# Shaping an antibody against a LysM domain protein

An arginine juts from a helix of the LysM peptidoglycan-binding domain-containing protein of Veillonella montpellierensis, with a tryptophan and a tyrosine nearby. This patch is our target, and the binder is an antibody Fv. Every structure and binding outcome here is computed, not measured.

Target sequence: MIPTEQPTTTYEYVVQPGDTLWSIAYKNVGEQKDVRREIYDIKFDNNINEHMRDIHPGDVLILKKPINQPRH

Starting antibody: VH: EVKLEESGGGLVQPGGSMKLSCAASGFTFSDYIMNWVRQSPEKGLEWVAEINPKADDYAIYYAESVKERFTILRDDSKSSVYLQMNSLRAEDTGIYYCSRLRSNRSTYSPIAMDVWGAGTTVTVSS VL: DIQMTQSPTSLSASVGETVTITCRTSENVRNVLTWYQQKQGKSPQVLVYNANILEDGVPSRFSGSGSGTQYSLKINSLQPEDFGTYYCQHLFQYPDTFGGGTKLEIK

Folding the sequences together gives this model.
């Protein structure tokens, strides 16, 4: 058995004042995942698209945090 | 008029250093993601480096081929972005463009490099 | 890294013809794909973004299509000013990679 995908845990995140999707994505994945790809995944998971309004403090986002498993 | 103007190119020996500058005008520079892209006959267009605005903590990304040799910098007060190039190699030869990345501001989705300078030529040769 | 393969590498066509240029990606880029035109001695200019949205000011004879791993740029009724080199680029993840280019020449 050799894991070939990065496992994640799912949780709810409450948007804080000053957050952007970029800052939320970077805090969630750091360097474990490409931040642009993470932003697209957050948008998909939360039904955000170019027609939706900006995120606001108090909004609840569903995030998937990588469980650290370093295989390359 | 939205404009980007590169400068600082020229001839340099392998192992040498060079600093490129890009002056921006006609838009709110501090809001935009800025990039360097180079072009050569052998490799075509090749992304080099990106620097994000203050709102994204000035995050910086490099192509693997230039990582640890090149440094991208911005000075919002001068509406300028720079590329410090060290340990230059023959394969770094090309035309270096500065470009502005237009993105969807509400969703932070990149759209297009919608403004480019005319480029500055870097030749690495002995 | 996501590889970008453009075809054809070069193309000869006459004014008035319709041509199609293809870009294949090594993985799904979810339509985060931009087409550029570069005329000789000039820097690239945006034609189409998000795979199929025409940039303001670009003639309607240009159109983009595709999804997943295969994208196309179509130029109807070629004009003298359309000759040059065309590039695709994805902006889906770092590094942003460009296709190898398609040189469109007058026949």
């Amino acid at each position: 058995m050799i894991p070939t995908e990065q496992p994640t845990t799912t949780y709810e995140y409450v948007v804080q004042p000053g957050d952007t999707l970029w800052s939320i994505a970077y805090k969630n994945v750091g360097e474990q995942k490409d931040v642009r790809r993470e932003i697209y995944d957050i948008k998909f998971d939360n039904n955000i698209n170019e027609h939706m309004r900006d995120i606001h403090p108090g909004d609840v986002l569903i995030l998937k945090k990588p469980i650290n498993q370093p295989r390359h | 008029e939205v404009k980007l103007e590169e400068s600082g190119g020229g001839l340099v020996q392998p192992g040498g250093s060079m600093k490129l500058s890009c002056a921006a005008s006609g838009f709110t520079f501090s809001d935009y993601i800025m990039n360097w892209v180079r072009q050569s006959p052998e490799k075509g267009l090749e992304w080099v480096a990106e620097i994000n605005p203050k709102a994204d903590d000035y995050a910086i990304y490099y192509a693997e081929s230039v990582k640890e040799r090149f440094t991208i910098l911005r000075d919002d007060s001068k509406s300028s972005v720079y590329l410090q190039m060290n340990s230059l190699r023959a394969e770094d030869t090309g035309i270096y463009y500065c470009s502005r990345l237009r993105s969807n501001r509400s969703t932070y989705s990149p759209i297009a490099m919608d403004v480019w300078g005319a480029g500055t030529t870097v030749t690495v040769s002995s | 890294d996501i590889q970008m393969t453009q075809s054809p590498t070069s193309l000869s066509a006459s004014v008035g013809e319709t041509v199609t240029i293809t870009c294949r990606t090594s993985e799904n880029v979810r339509n985060v794909l931009t087409w550029y035109q570069q005329k000789q001695g000039k820097s690239p200019q945006v034609l189409v973004y998000n795979a199929n949205i025409l940039e303001d000011g670009v003639p309607s004879r240009f159109s983009g299509s595709g999804s997943g791993t295969q994208y196309s740029l179509k130029i109807n009724s070629l004009q003298p000013e359309d000759f040059g080199t065309y590039y695709c680029q994805h902006l889906f993840q770092y590094p942003d990679t460009f296709g190898g280019g398609t040189k469109l020449e007058i026949k």

Numbering runs sequentially along each chain, not by an antibody scheme. The arginine is target Arg36, and the starting antibody is the first running best.

1. Heavy-chain Asp56 rests on target Trp22, while heavy-chain Ser109 touches target Tyr40 and hydrogen-bonds to Lys43. Does D56T/S109R weaken or strengthen the predicted association? It weakens it. No reliable pose emerges, so neither swap can be singled out, though arginine may sit poorly beside the target's positive Lys43.

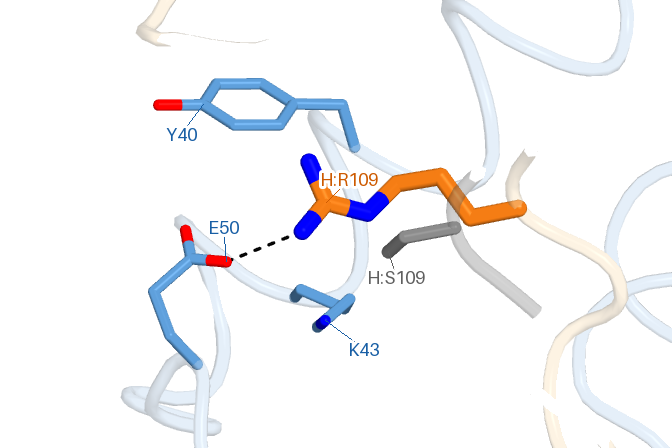
Heavy-chain S109R near target Tyr40, Lys43 and Glu50, with the old side chain gray, the new one orange and target residues blue. In every panel, a dashed line is a polar contact in that particular model; the text goes by what most predictions agree on, which may be fewer bonds.

2. Heavy-chain Asn104 only grazes target Glu50. For predicted binding, is N104D an upgrade or a downgrade? A sideways move, and it is not kept. The aspartate forms a salt bridge with target Arg53, and heavy-chain Tyr108 gains contact with target Trp22. The bridge may only repay the cost of stripping water from its charges.

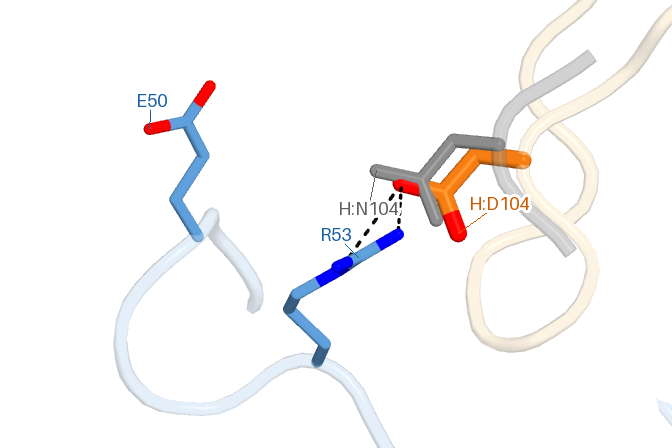
Heavy-chain N104D with target Glu50 and Arg53.

3. Light-chain Leu91 hydrogen-bonds through its backbone to target Arg36, and neighboring Phe92 lies against target Arg37 and Tyr40. What is the computed verdict on L91P/F92V: tighter, looser or the same? Looser. The new contacts are uncertain, but proline may distort the loop, and valine offers less packing surface.

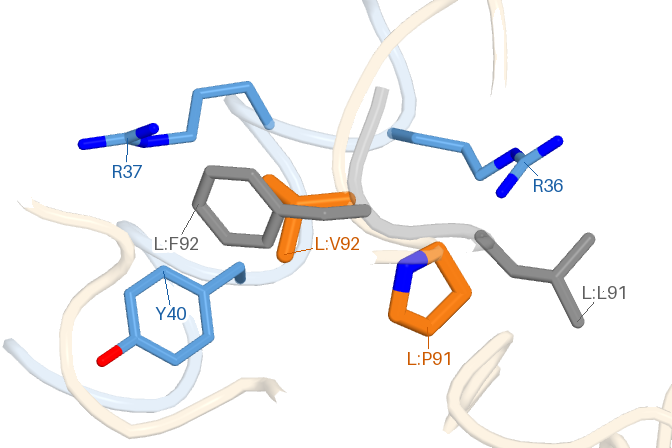
Light-chain L91P/F92V with target Arg36, Arg37 and Tyr40.

4. Light-chain Tyr94 leans on target Arg36 and bonds through its backbone to target Asp34, while light-chain Asp96 pairs with that arginine's charge. Might Y94R/D96Y make a weaker binder? Yes, far weaker in the prediction, with no trustworthy pose. Removing a negative partner and adding a positive neighbor probably makes this pocket inhospitable to arginine.

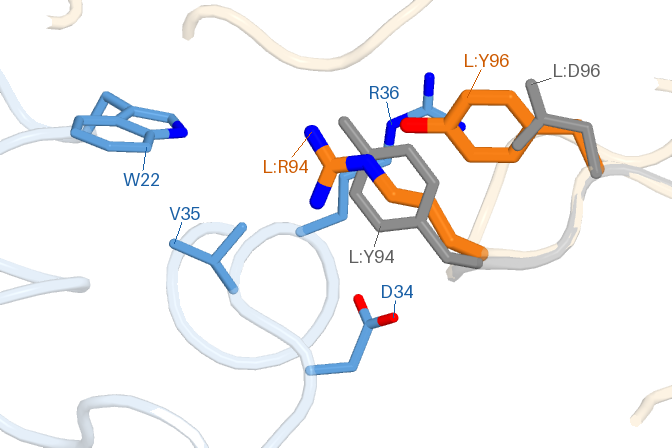
Light-chain Y94R/D96Y laid onto the earlier pose, with target Trp22, Asp34, Val35 and Arg36.

5. Heavy-chain Ser106 brushes target Met52 and Asp54, heavy-chain Tyr108 touches target Thr20, and light-chain Asp96 bridges to target Arg36. Does heavy-chain S106Y/Y108F with light-chain D96P tighten or loosen the modelled complex? It loosens it. The lost acid is a plausible cause, but the pose is too uncertain to separate the swaps.

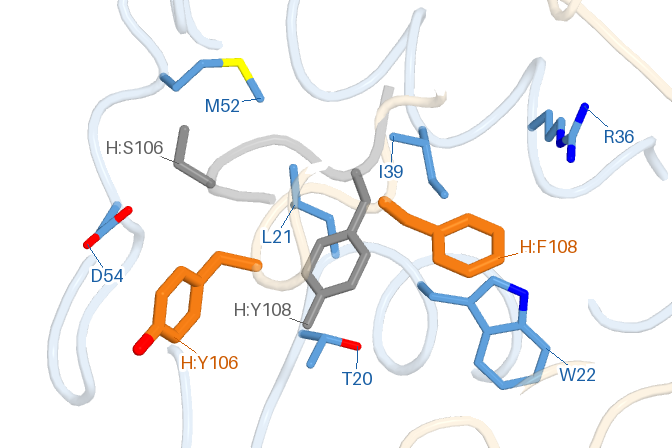
Heavy-chain S106Y/Y108F among target residues including Thr20, Arg36, Met52 and Asp54.

6. Heavy-chain Glu50 forms a salt bridge with target Arg36, heavy-chain Ser109 meets target Tyr40 and Lys43, and light-chain Tyr94 meets target Asp34 and Arg36. Does heavy-chain E50S/S109K with light-chain Y94R leave predicted binding intact? No, it impairs it. The antibody cannot be placed reliably, perhaps because it grows more positive opposite the target's basic residues.

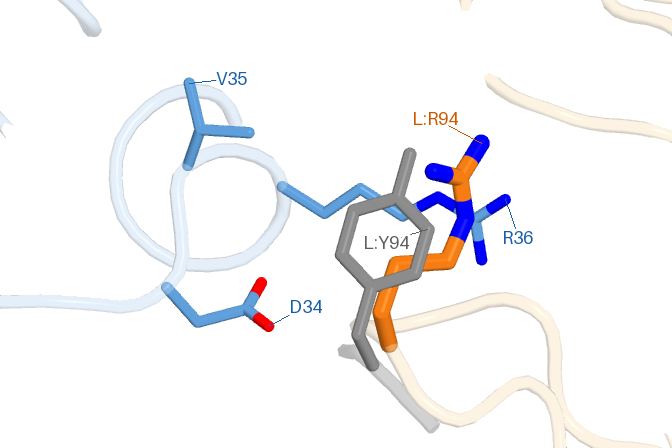
Light-chain Y94R laid onto the earlier pose, with target Asp34, Val35 and Arg36.

7. Light-chain Glu27 pairs with target Arg37, and light-chain Tyr94 covers target Arg36. Does E27V/Y94N strengthen or weaken the computed association? It weakens it. There is no dependable structure to inspect, but giving up both a charge partner and an aromatic ring likely leaves these arginines poorly supported.

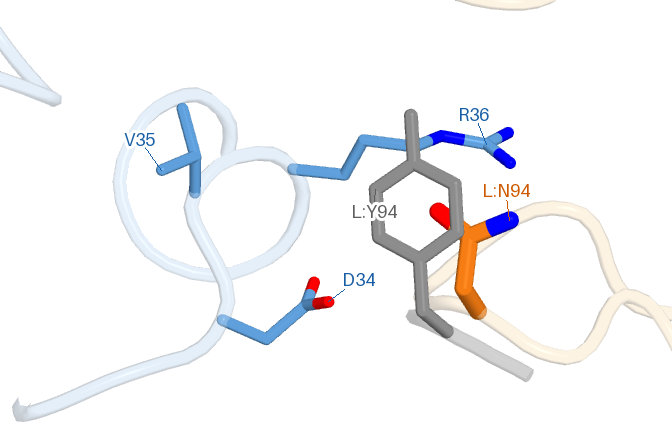
Light-chain Y94N with target Asp34, Val35 and Arg36.

8. Heavy-chain Asp57 skims target Trp22, and heavy-chain Leu101 just reaches target Arg36. Is D57E/L101I a predicted upgrade or downgrade? An upgrade, and the new running best. Glu57 holds no steady contact and Ile101 remains marginal. Elsewhere, hydrogen bonds appear from heavy-chain Ser109 to target Glu50, from the heavy-chain Pro110 backbone to target Tyr40, and between the backbones of light-chain Phe92 and target Arg37. The swaps' own contacts don't explain the gain; the loops may simply settle better.

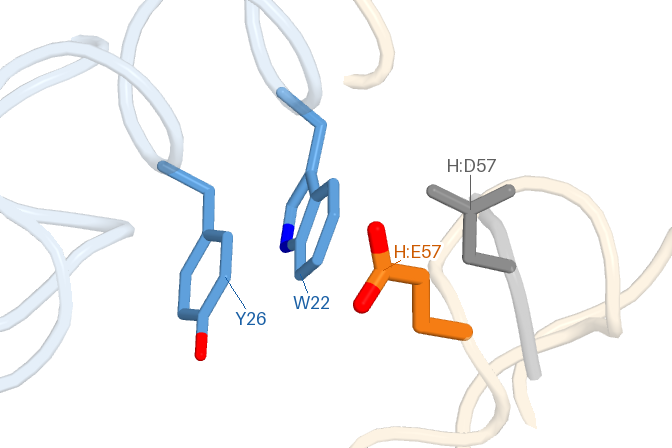
Heavy-chain D57E with target Trp22 and Tyr26.

9. Heavy-chain Ser106 now hydrogen-bonds to target Asp54, light-chain Arg30 bridges to target Asp41, and light-chain Tyr94 still meets target Asp34 and Arg36. Is modelled binding tighter, looser or the same for heavy-chain S106R with light-chain R30Y/Y94N? Much looser, with no credible pose. Losing the salt bridge and aromatic packing may contribute, as may crowding where the serine sat.

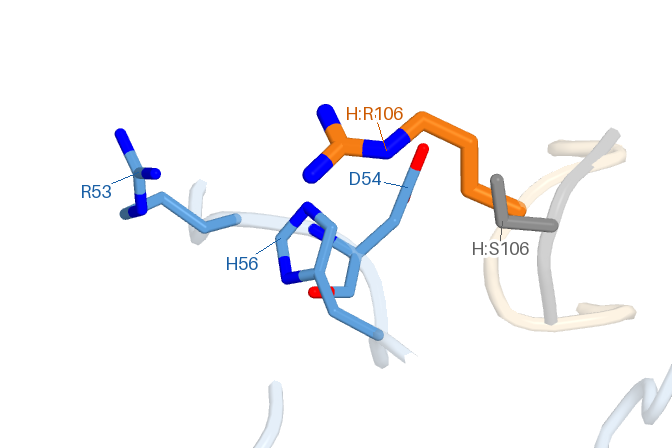
Heavy-chain S106R laid onto the earlier pose, with target Arg53, Asp54 and His56.

10. Heavy-chain Glu50 pairs with target Arg36, light-chain Leu91 grazes target Arg36 and Tyr40, and light-chain Phe92 presses on target Arg37 and Tyr40. Would heavy-chain E50P with light-chain L91I/F92L give a weaker binder? Yes, a far weaker one is predicted. The geometry is unresolved, but removing the acid and the ring plausibly undermines the grip on this helix.

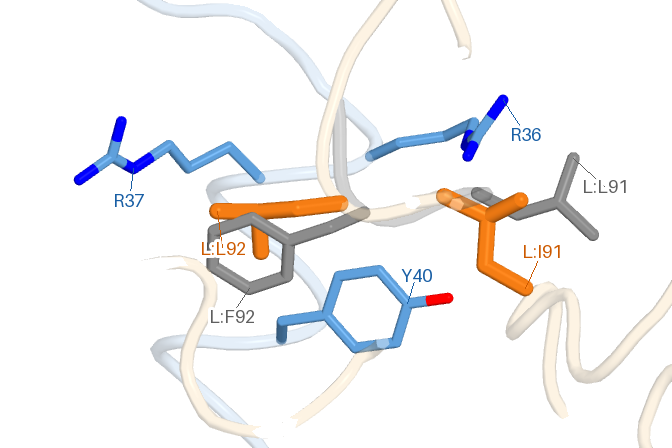
Light-chain L91I/F92L with target Arg36, Arg37 and Tyr40.

11. Heavy-chain Asp56 sits against target Trp22. In the model, does D56N tighten or loosen the complex? It tightens it, and this variant becomes the running best. Asparagine keeps the packing and adds a hydrogen bond to target Thr20, although the bonds recently gained by heavy-chain Ser109 and light-chain Phe92 disappear. An amide probably suits this spot because it is uncharged beside the ring and can donate a hydrogen bond. Threonine, also neutral, was tried here only alongside heavy-chain S109R.

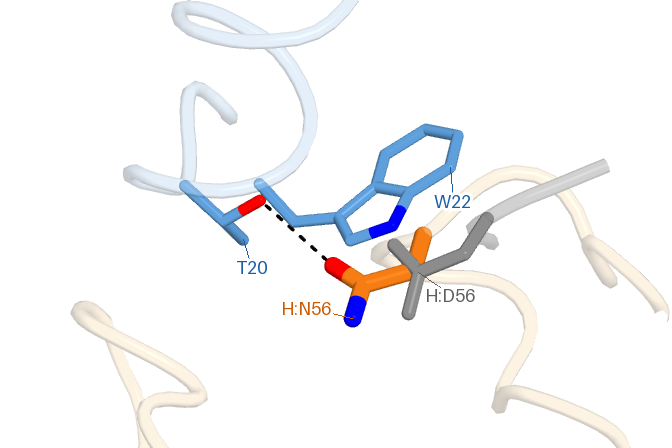
Heavy-chain D56N with target Thr20 and Trp22.

12. Heavy-chain Glu50 and light-chain Glu27 pair with target Arg36 and Arg37 respectively, while light-chain Phe92 touches target Arg37 and Tyr40. Does heavy-chain E50R with light-chain E27Y/F92Y leave expected binding intact? No, it badly impairs it. No pose is convincing, but both acids are gone, and the new arginine probably repels target Arg36.

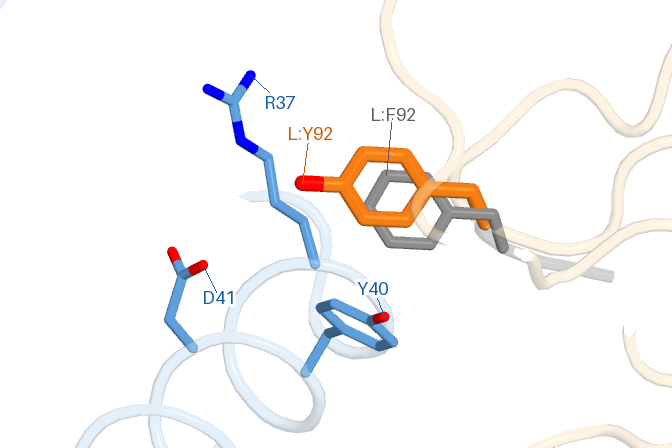
Light-chain F92Y with target Arg37, Tyr40 and Asp41.

13. Heavy-chain Asn52 brushes target Trp22, heavy-chain Tyr108 touches target Thr20, and heavy-chain Pro110 rests on target Arg36 and Tyr40, its backbone bonding to the latter. Does N52M/Y108F/P110G weaken or strengthen the predicted association? It strengthens it, giving a new running best. Met52 lies against target Trp22, Phe108 meets target Arg36 and Ile39, and the Gly110 backbone bonds to target Glu50. Heavy-chain Asn104 and Thr107 gain contacts with target Arg53 and Asp54, and light-chain Phe92 regains its backbone bond. Glycine may let the loop reseat while the greasier side chains pack, but no swap is tested alone.

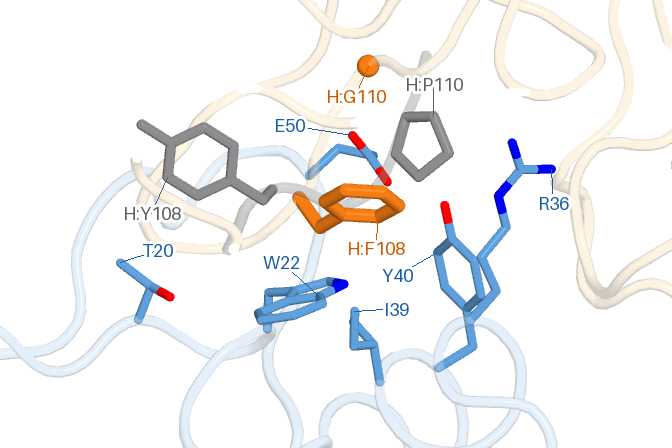
Heavy-chain Y108F/P110G with target Thr20, Trp22, Arg36, Ile39, Tyr40 and Glu50.

14. Heavy-chain Asn104 bonds to the backbone of target Arg53, heavy-chain Phe108 nestles against target Arg36 and Ile39, and light-chain Tyr94 covers target Asp34 and Arg36. Is heavy-chain N104W/F108M with light-chain Y94H an upgrade or a downgrade? A large predicted downgrade. Trp104 touches target Glu50 and His51, and His94 adds hydrogen bonds to target Asp34 and Arg36. But Met108 finds no steady partner, heavy-chain Ala59 leaves target Trp22, and heavy-chain Ser106 loses its bonds to target Leu21 and Ile55. The new bonds apparently cannot compensate for a poorly seated heavy chain.

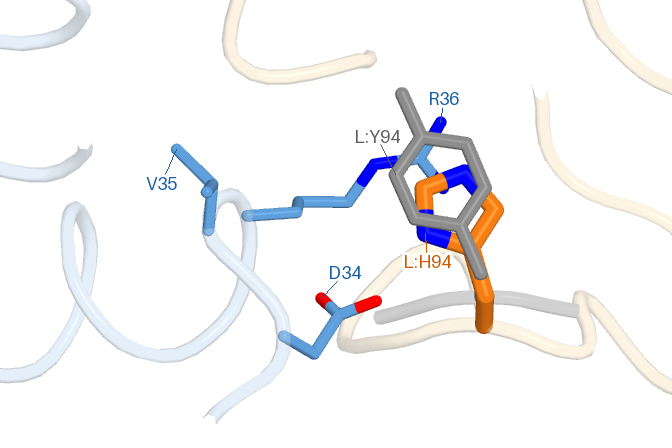
Light-chain Y94H with target Asp34, Val35 and Arg36.

15. Light-chain Asn50 touches target Glu50, and light-chain Asp96 bridges to target Arg36. What is the computed verdict on N50T/D96Y: tighter, looser or the same? Far looser. Without a reliable pose the cause is uncertain, but replacing the arginine's charge partner with a bulky ring is the likelier culprit.

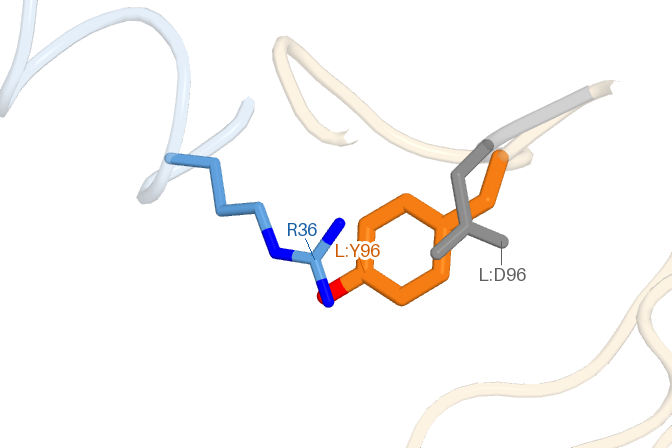
Light-chain D96Y laid onto the earlier pose, with target Arg36.

The overall best is variant 13, carrying heavy-chain N52M/D56N/D57E/L101I/Y108F/P110G and the original light chain. It is predicted to bind far better than the start, with moderate confidence in its interface.

Final antibody: VH: EVKLEESGGGLVQPGGSMKLSCAASGFTFSDYIMNWVRQSPEKGLEWVAEIMPKANEYAIYYAESVKERFTILRDDSKSSVYLQMNSLRAEDTGIYYCSRIRSNRSTFSGIAMDVWGAGTTVTVSS VL: DIQMTQSPTSLSASVGETVTITCRTSENVRNVLTWYQQKQGKSPQVLVYNANILEDGVPSRFSGSGSGTQYSLKINSLQPEDFGTYYCQHLFQYPDTFGGGTKLEIK

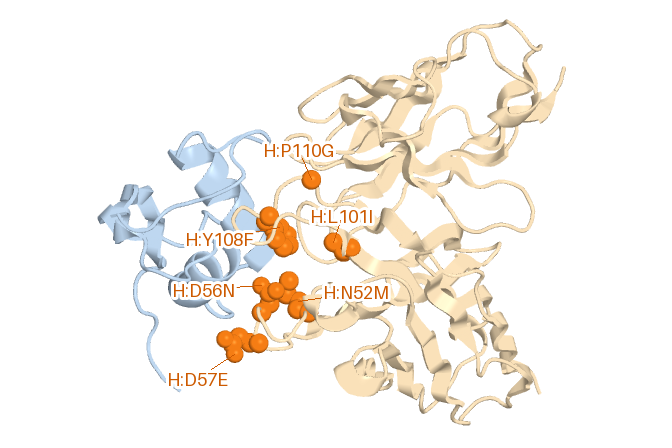
The final complex, with the target pale blue, the antibody pale orange and the changed side chains as orange spheres.

So what does this target want? The predictions favor acids at heavy-chain 50 and light-chain 96 around target Arg36, an acid at light-chain 27 for target Arg37, and arginine at light-chain 30 for target Asp41. They also favor keeping the rings of light-chain Phe92 and Tyr94 against target Arg36, Arg37 and Tyr40. Every variant that disturbs this set fares worse, although each carries several swaps.

On the heavy chain, the predictions favor a neutral amide at 56 beside target Trp22. As a group, they favor methionine at heavy-chain 52, phenylalanine at 108 and flexible glycine at 110, with small polar residues retained at 104, 106, 107 and 109 for hydrogen bonding. They argue against adding positive charge near target Arg36 or Lys43, putting bulky side chains at those small polar positions, and trading established packing for extra hydrogen bonds.